Designing a nanobody against a bacterial MmcQ-like protein

This site on the bacterial MmcQ-like protein poses a mixed chemical problem. Phenylalanine, methionine, proline and tryptophan offer nonpolar surface, but they lie among lysines and other polar residues, mostly on loops. A binder has to cover the greasy parts while leaving polar groups either in water or with a partner.

Target sequence: MTKRQLINYCLEHYDCILDYPFDEVTAVMKLTANQKMFALIAERNESVYINLKCNPDEALILRDQFGCITEGYHMNKKHWNTVIQDGDVPFELVQTMMDNSYDLVKPKMKK

Starting nanobody: EVQLVESGGGLVQAGGSLRLSCVASGITLSGGGLAWYRQPPGNERDWVATIEDGDTDYADSVKGRFTVSRDNAKNTLYLQMNSLEPEDTATYYCWDFDRTIWGQGTLVTVSS

Co-folded model of the target and the binder:
Amino acid sequence: MTKRQLINYCLEHYDCILDYPFDEVTAVMKLTANQKMFALIAERNESVYINLKCNPDEALILRDQFGCITEGYHMNKKHWNTVIQDGDVPFELVQTMMDNSYDLVKPKMKK
Amino acid sequence: EVQLVESGGGLVQAGGSLRLSCVASGITLSGGGLAWYRQPPGNERDWVATIEDGDTDYADSVKGRFTVSRDNAKNTLYLQMNSLEPEDTATYYCWDFDRTIWGQGTLVTVSS
Repeated sequence: MTKRQLINYCLEHYDCILDYPFDEVTAVMKLTANQKMFALIAERNESVYINLKCNPDEALILRDQFGCITEGYHMNKKHWNTVIQDGDVPFELVQTMMDNSYDLVKPKMKK
Repeated sequence: EVQLVESGGGLVQAGGSLRLSCVASGITLSGGGLAWYRQPPGNERDWVATIEDGDTDYADSVKGRFTVSRDNAKNTLYLQMNSLEPEDTATYYCWDFDRTIWGQGTLVTVSS
């Protein structure tokens, strides 16, 4: 998927806003509720990538299984993964990773 | 109302040390991810170090020389820079992942 397609997907499926806090081209998706980043979408080496928060144990498993999933680029490497959109990763996996990142970042509700 | 203010930059000779501070106001630093970035003259902003929940991580170019830490009681992020090299010359910025905001930067100049 392209950078624009990923941004649009996030805006359609999550209660979030788009921001550019680093530069004019690095997109950051932030939850409306708490203004926290759950996705960073940019380009590197002519490829689109998305940084997503992940459970540290699951992050290690995903990196081992998929060559397009690496340690968080310029992020905390324990808690963030980078998913390169120029690989064999199924979009359904990317959707699951986005859902998980959003859930990890959203405010915790007290029952 | 949320503010990050860096300090501690200056001119230092190669091999020297500096300690940078980033003081936060309007937020509590507990639990949030914080980072240092630097922008060398005429170049892009580069990642230096991150701290989140006590876990630290460093760019390869600074491992073993720089240490990131935090003091929650003072609401302050630190970067201890040892064995400084001319290539470390840059404006250093702190970054708050929770608020997606930068500090104003503090200039470090390392002379040969």

All structures and binding outcomes here come from computation, and none has been measured. Numbering is sequential along each chain, and residues belong to the nanobody unless assigned to the target.

At the start, CDR3, the third binding loop, lies against target Pro21, Phe22, Lys30, Lys36, Met37 and Met75. CDR2 meets target Lys53 and the stretch from Asn76 to His79, and framework Tyr37, Trp47 and Trp102 add aromatic contacts. Each variant is compared with its parent, the best design so far.

Variant 1. What does Asp98Glu + Arg99Ile in CDR3 do? Prediction: Predicted affinity is about the same, and the starting design stays the parent. Asp98 rests against target Lys36, whereas the longer Glu98 only grazes target Lys36, Met37 and Lys53. Position 99 hardly reaches the target as either arginine or isoleucine, which may explain its tolerance.

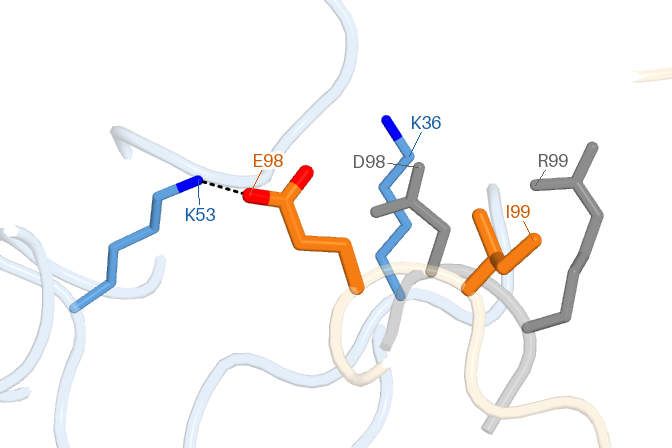
Asp98Glu + Arg99Ile is shown with old side chains in gray, new ones in orange, and target Lys36 and Lys53 in blue. In every panel, a dashed line is a polar contact in that particular model; a bond that most other predictions lack is treated as absent in the text.

Variant 2. How does Asp53Tyr + Asp57Thr + Asp98Glu, spanning CDR2 and CDR3, fare? Prediction: It is predicted to bind worse and is dropped. In the parent, Asp53 brushes target His79 and Asp57 lies against target Lys77. The variant has no reliable modelled structure, but removing two acids near a lysine-rich loop is a plausible cost.

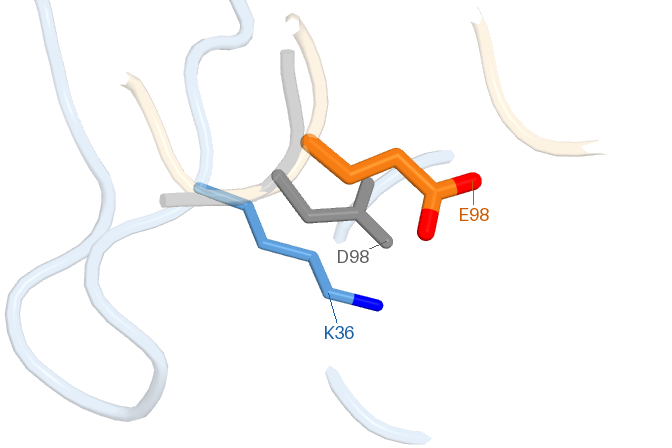
Asp98Glu is shown with target Lys36.

Variant 3. What follows from Glu52Tyr + Phe97Leu, in CDR2 and CDR3? Prediction: The modelled interaction gets weaker, so the parent stays. Glu52 forms a salt bridge with target Lys53, and Phe97 covers target Met37 and Met75. The new contacts are uncertain, though tyrosine lacks the charge and leucine offers less surface.

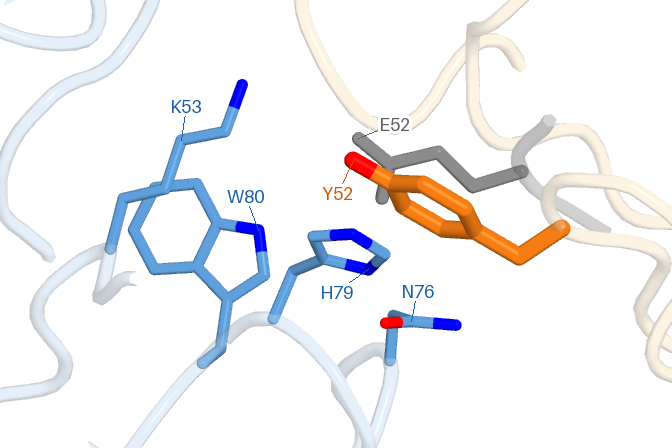
Glu52Tyr is shown with target Lys53, Asn76, His79 and Trp80.

Variant 4. What is the effect of Gly33Met in CDR1? Prediction: Predicted affinity holds roughly level, and the swap is not kept. Gly33 has no lasting contact, while methionine reaches target Met75 and Trp80. Meanwhile Glu52 loses touch with target His79, which may offset the gain.

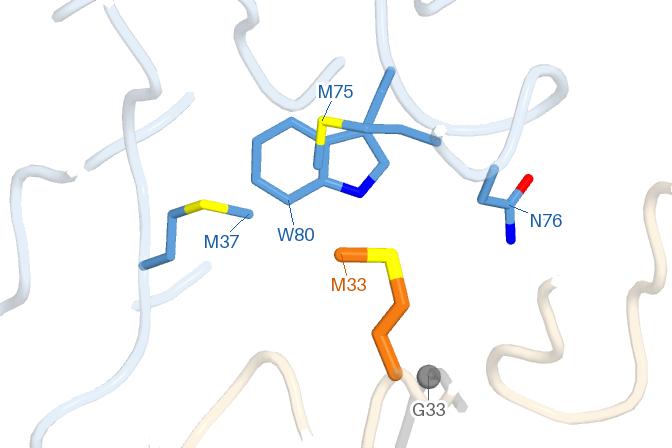
Gly33Met is shown with target Met37, Met75, Asn76 and Trp80.

Variant 5. How does Phe97Trp + Thr100Leu in CDR3 compare? Prediction: It is predicted to bind better and becomes the parent. Trp97 keeps target Met37 and Met75 and extends to target Phe22 and Leu40. Leu100 gives up threonine's hydrogen bond to target Lys30, but still lies against target Pro21 and Lys30 and adds Met37. Trp102 gains a hydrogen bond to the backbone of target Phe22, while contacts from Glu52 to target His79 and Asp98 to target Lys36 fade. Fuller nonpolar coverage probably helps, though neither swap can be credited alone.

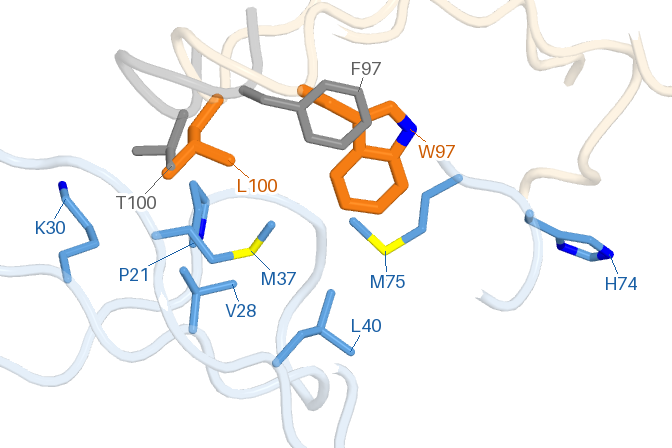
Phe97Trp + Thr100Leu is shown with target residues including Pro21, Lys30, Met37, Leu40 and Met75.

Variant 6. What about Leu29Ile + Gly54Glu + Leu100Ser, one swap in each CDR? Prediction: Predicted affinity decreases sharply, and the parent stands. Leu29 and Gly54 make no steady contact, whereas Leu100 touches target Pro21, Lys30 and Met37. The variant cannot be placed reliably, but putting a small, polar serine on that patch is the likeliest cause.

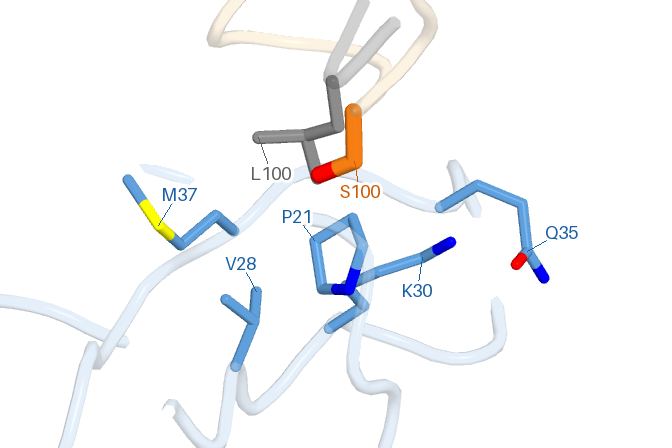
Leu100Ser is shown with target Pro21, Val28, Lys30, Gln35 and Met37.

Variant 7. What does Asp98Pro in CDR3 do? Prediction: This swap is predicted to weaken binding greatly and is discarded. Asp98 only skims target Lys36 in this parent, so its contacts do not explain the loss, and no dependable structure emerges. Proline restricts the backbone and may distort the loop carrying Trp97 and Leu100.

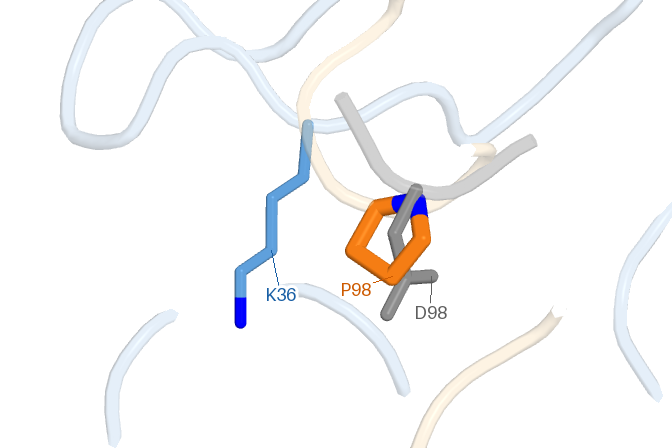
Asp98Pro is shown with target Lys36.

Variant 8. How does Thr50Leu + Trp95Met, in CDR2 and CDR3, fare? Prediction: It is predicted to bind worse and is not kept. Leu50 touches target Met75 and Asn76 but lacks threonine's hydrogen bond to the backbone of target His74. Met95 retains target Phe22 and loses Pro21. Trp97 also slips from target Leu40, and Trp102 loses its hydrogen bond to target Phe22, suggesting a wider loosening.

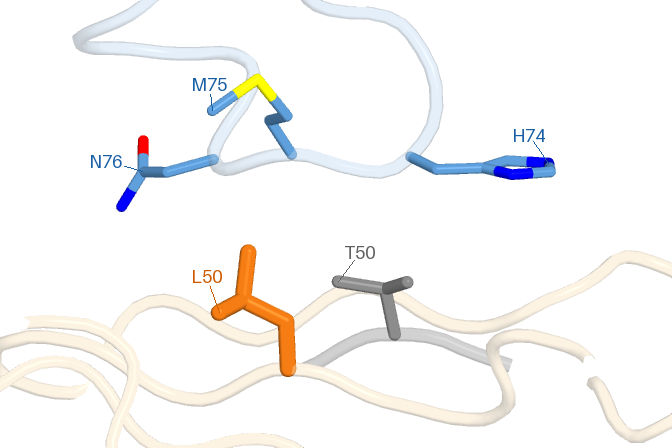
Thr50Leu is shown with target His74, Met75 and Asn76.

Variant 9. What follows from Asp57Ser + Leu100Ile, in CDR2 and CDR3? Prediction: The modelled interaction gets much weaker, leaving the parent in place. Serine cannot reproduce the salt bridge from Asp57 to target Lys77. Isoleucine branches closer to the backbone than leucine and may fit less well by target Pro21 and Met37. Without a trustworthy structure, either could be responsible.

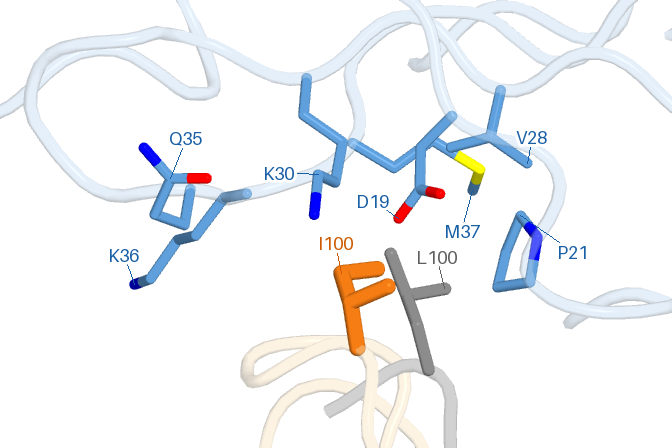
Leu100Ile is shown with target residues including Pro21, Val28, Lys30 and Met37.

Variant 10. What does Thr50Tyr + Trp95Leu + Trp97Tyr do in the same two loops? Prediction: Predicted affinity decreases steeply, and all three swaps are dropped. The parent's two tryptophans share target Phe22, and Thr50 bonds to the target backbone. The new arrangement is unresolved, but shrinking both tryptophans may uncover nonpolar surface, while Tyr50 may crowd its site.

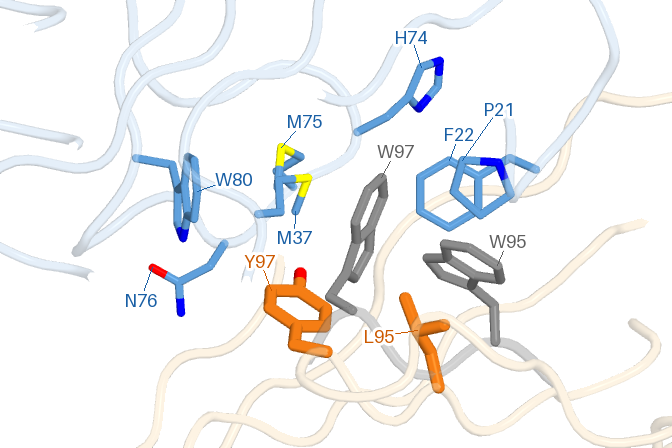
Trp95Leu + Trp97Tyr is shown with target residues including Pro21, Phe22, Met37 and Met75.

Variant 11. What does Gly33Met in CDR1 do on the present parent? Prediction: It is predicted to strengthen binding and is carried forward. Methionine meets target Met75, Asn76 and Trp80 where glycine has no stable contact, although Arg99 now sits near the like charge of target Lys36. The same swap is neutral in variant 4, so context matters. Perhaps Met33 and Trp97 together enclose target Met75.

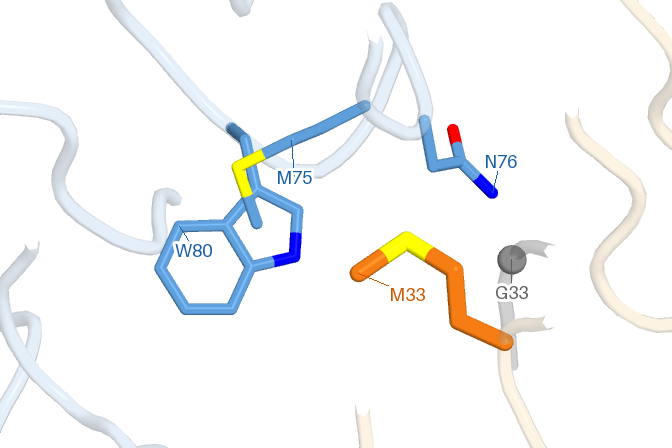
Gly33Met is shown with target Met75, Asn76 and Trp80.

Variant 12. How does Asp55Tyr + Trp97Ala + Asp98Asn, across CDR2 and CDR3, compare? Prediction: It is predicted to bind far worse, and the parent stays. Asp55 hydrogen-bonds to target Asn76 and pairs with target Lys78, while Trp97 spans the nonpolar patch. No reliable structure results, but losing both that charge and the large ring probably matters. Asp98, also neutralized here, has only a glancing contact.

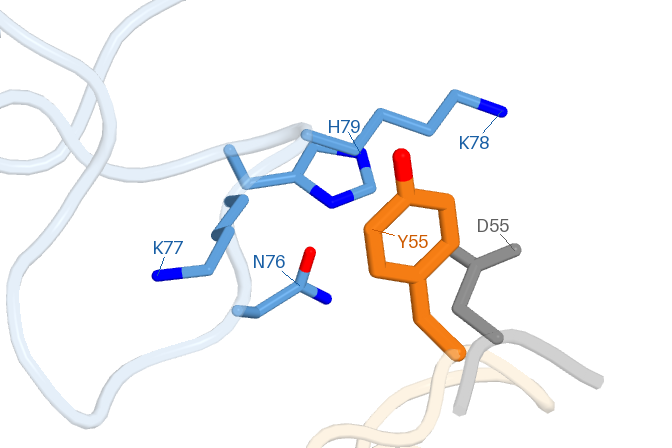
Asp55Tyr is shown with target Asn76, Lys77, Lys78 and His79.

Variant 13. What about Thr50Gly + Asp98Leu, in CDR2 and CDR3? Prediction: The pair is predicted to weaken binding greatly and is set aside. Glycine removes the side chain that bonds to target His74 and touches target Met75, and leucine removes an acid near target Lys36. The new geometry is uncertain, and the two effects cannot be separated.

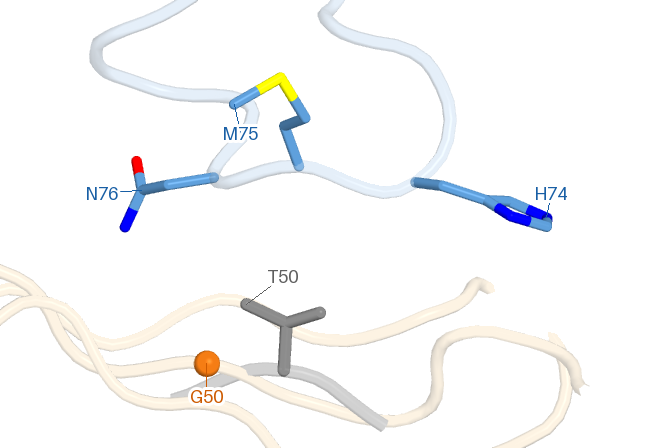
Thr50Gly is shown with target His74, Met75 and Asn76.

Variant 14. What is the effect of Leu100Pro in CDR3? Prediction: Predicted affinity decreases, so leucine stays. Proline keeps target Pro21 but loses Lys30 and Met37. CDR2 contacts change too: Glu52 trades its hydrogen bond to target Asn76 for contacts with target Lys53, His79 and Trp80, while the Thr50 hydrogen bond and Asp57 salt bridge disappear. One swap appears to shift the wider interface.

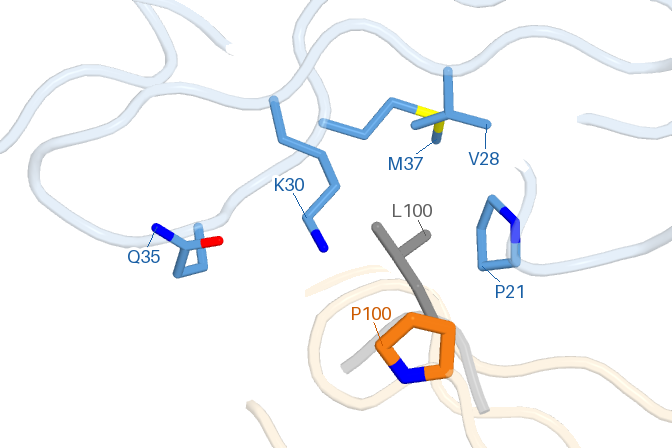
Leu100Pro is shown with target Pro21, Val28, Lys30, Gln35 and Met37.

Variant 15. How does Gly32Asp + Asp53Ala + Gly54Glu, in CDR1 and CDR2, fare? Prediction: The modelled interaction gets stronger, and this becomes the parent. None of these positions holds a steady contact before or after, so the effect seems indirect. Asp98 gains a salt bridge with target Lys36, Arg99 is no longer close to that lysine, and Asp55 settles against target Asn76. Altered loop shape or extra negative charge may contribute.

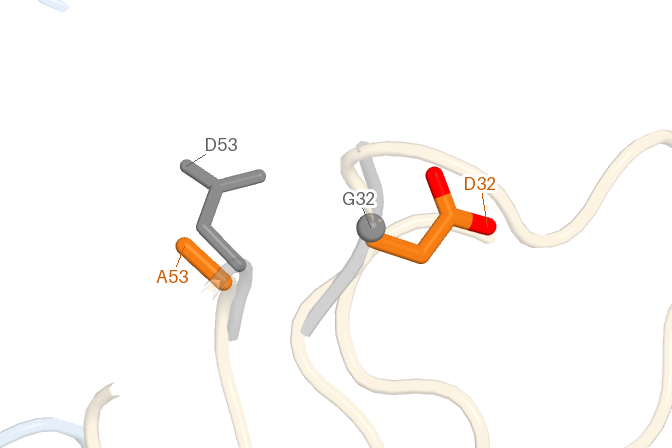
Gly32Asp + Asp53Ala is shown, with no target residue near enough to draw.

Variant 16. What follows from Asp55Glu + Asp98Leu, in CDR2 and CDR3? Prediction: This variant is predicted to bind much worse and is dropped. Glu55 preserves the salt bridge with target Lys78 but loses aspartate's hydrogen bond and packing with target Asn76. Leu98 touches target Lys36 without pairing with its charge. Both side-chain length and charge may therefore count.

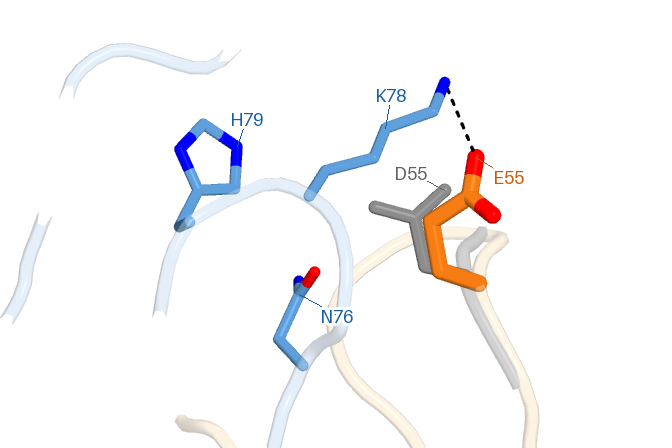
Asp55Glu is shown with target Asn76, Lys78 and His79.

Variant 17. What does Met33Val + Glu52Gln + Trp95Phe, one swap per CDR, do? Prediction: The modelled interaction gets far weaker, and the parent is retained. Met33 reaches target Met75, Asn76 and Trp80, Glu52 hydrogen-bonds to target Asn76, and Trp95 covers target Pro21 and Phe22. The replacements cannot be placed with confidence, but shorter reach at 33 and 95 or lost charge at 52 could explain the result.

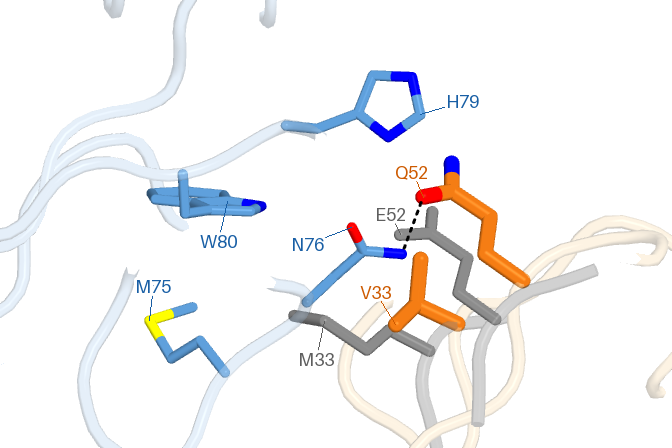
Met33Val + Glu52Gln is shown with target Met75, Asn76, His79 and Trp80.

Variant 18. How does Asp98Glu + Leu100Met in CDR3 compare? Prediction: Predicted affinity decreases greatly, and neither swap is kept. Asp98 pairs with target Lys36, and Leu100 fits against target Pro21, Val28, Lys30 and Met37. The new contacts are unknown. Glu98 is tolerated in variant 1, so the cost may come from methionine, or from disturbing a salt bridge that the starting design lacks.

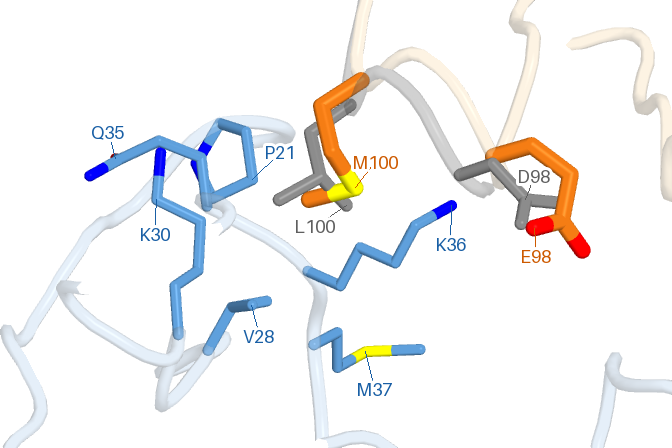
Asp98Glu + Leu100Met is shown with target residues including Pro21, Val28, Lys30, Lys36 and Met37.

The best design overall is variant 15, carrying Gly32Asp + Gly33Met + Asp53Ala + Gly54Glu + Phe97Trp + Thr100Leu. It is predicted to bind far better than the start, and its interface is modelled with confidence.

Final nanobody: EVQLVESGGGLVQAGGSLRLSCVASGITLSGDMLAWYRQPPGNERDWVATIEAEDTDYADSVKGRFTVSRDNAKNTLYLQMNSLEPEDTATYYCWDWDRLIWGQGTLVTVSS

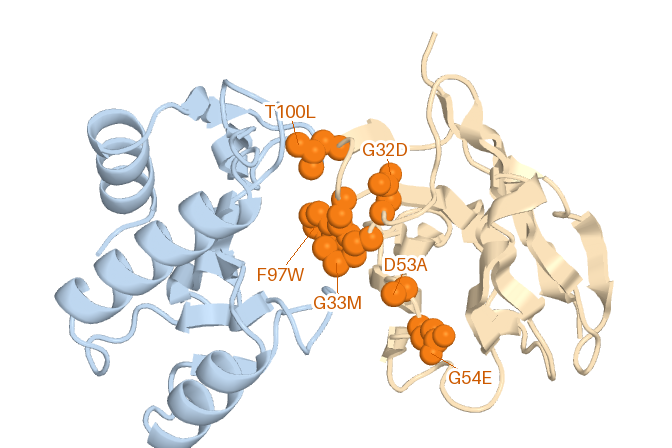
The final complex shows the target in pale blue, the nanobody in pale orange, and side chains that differ from the start as orange spheres.

The predictions favor a broad nonpolar core. Trp95 covers target Pro21 and Phe22, Trp97 spans target Phe22, Met37, Leu40 and Met75, and leucine suits position 100. With Trp97 and Leu100 present, a long methionine at 33 helps, reaching target Met75 and Trp80. Framework Tyr37, Trp47 and Trp102 add aromatic contacts, though no variant tests them.

Around that core, the predictions favor acids facing lysines: Asp55, Asp57 and Asp98 pair with target Lys78, Lys77 and Lys36, respectively. Thr50 hydrogen-bonds to the backbone of target His74, and Glu52 and Asp55 to target Asn76. Proline at 98 or 100 is disfavored on its own. Shrinking the tryptophans, removing the contacting acids, or otherwise replacing Thr50 or Leu100 also looks best avoided, although that evidence comes from combined swaps.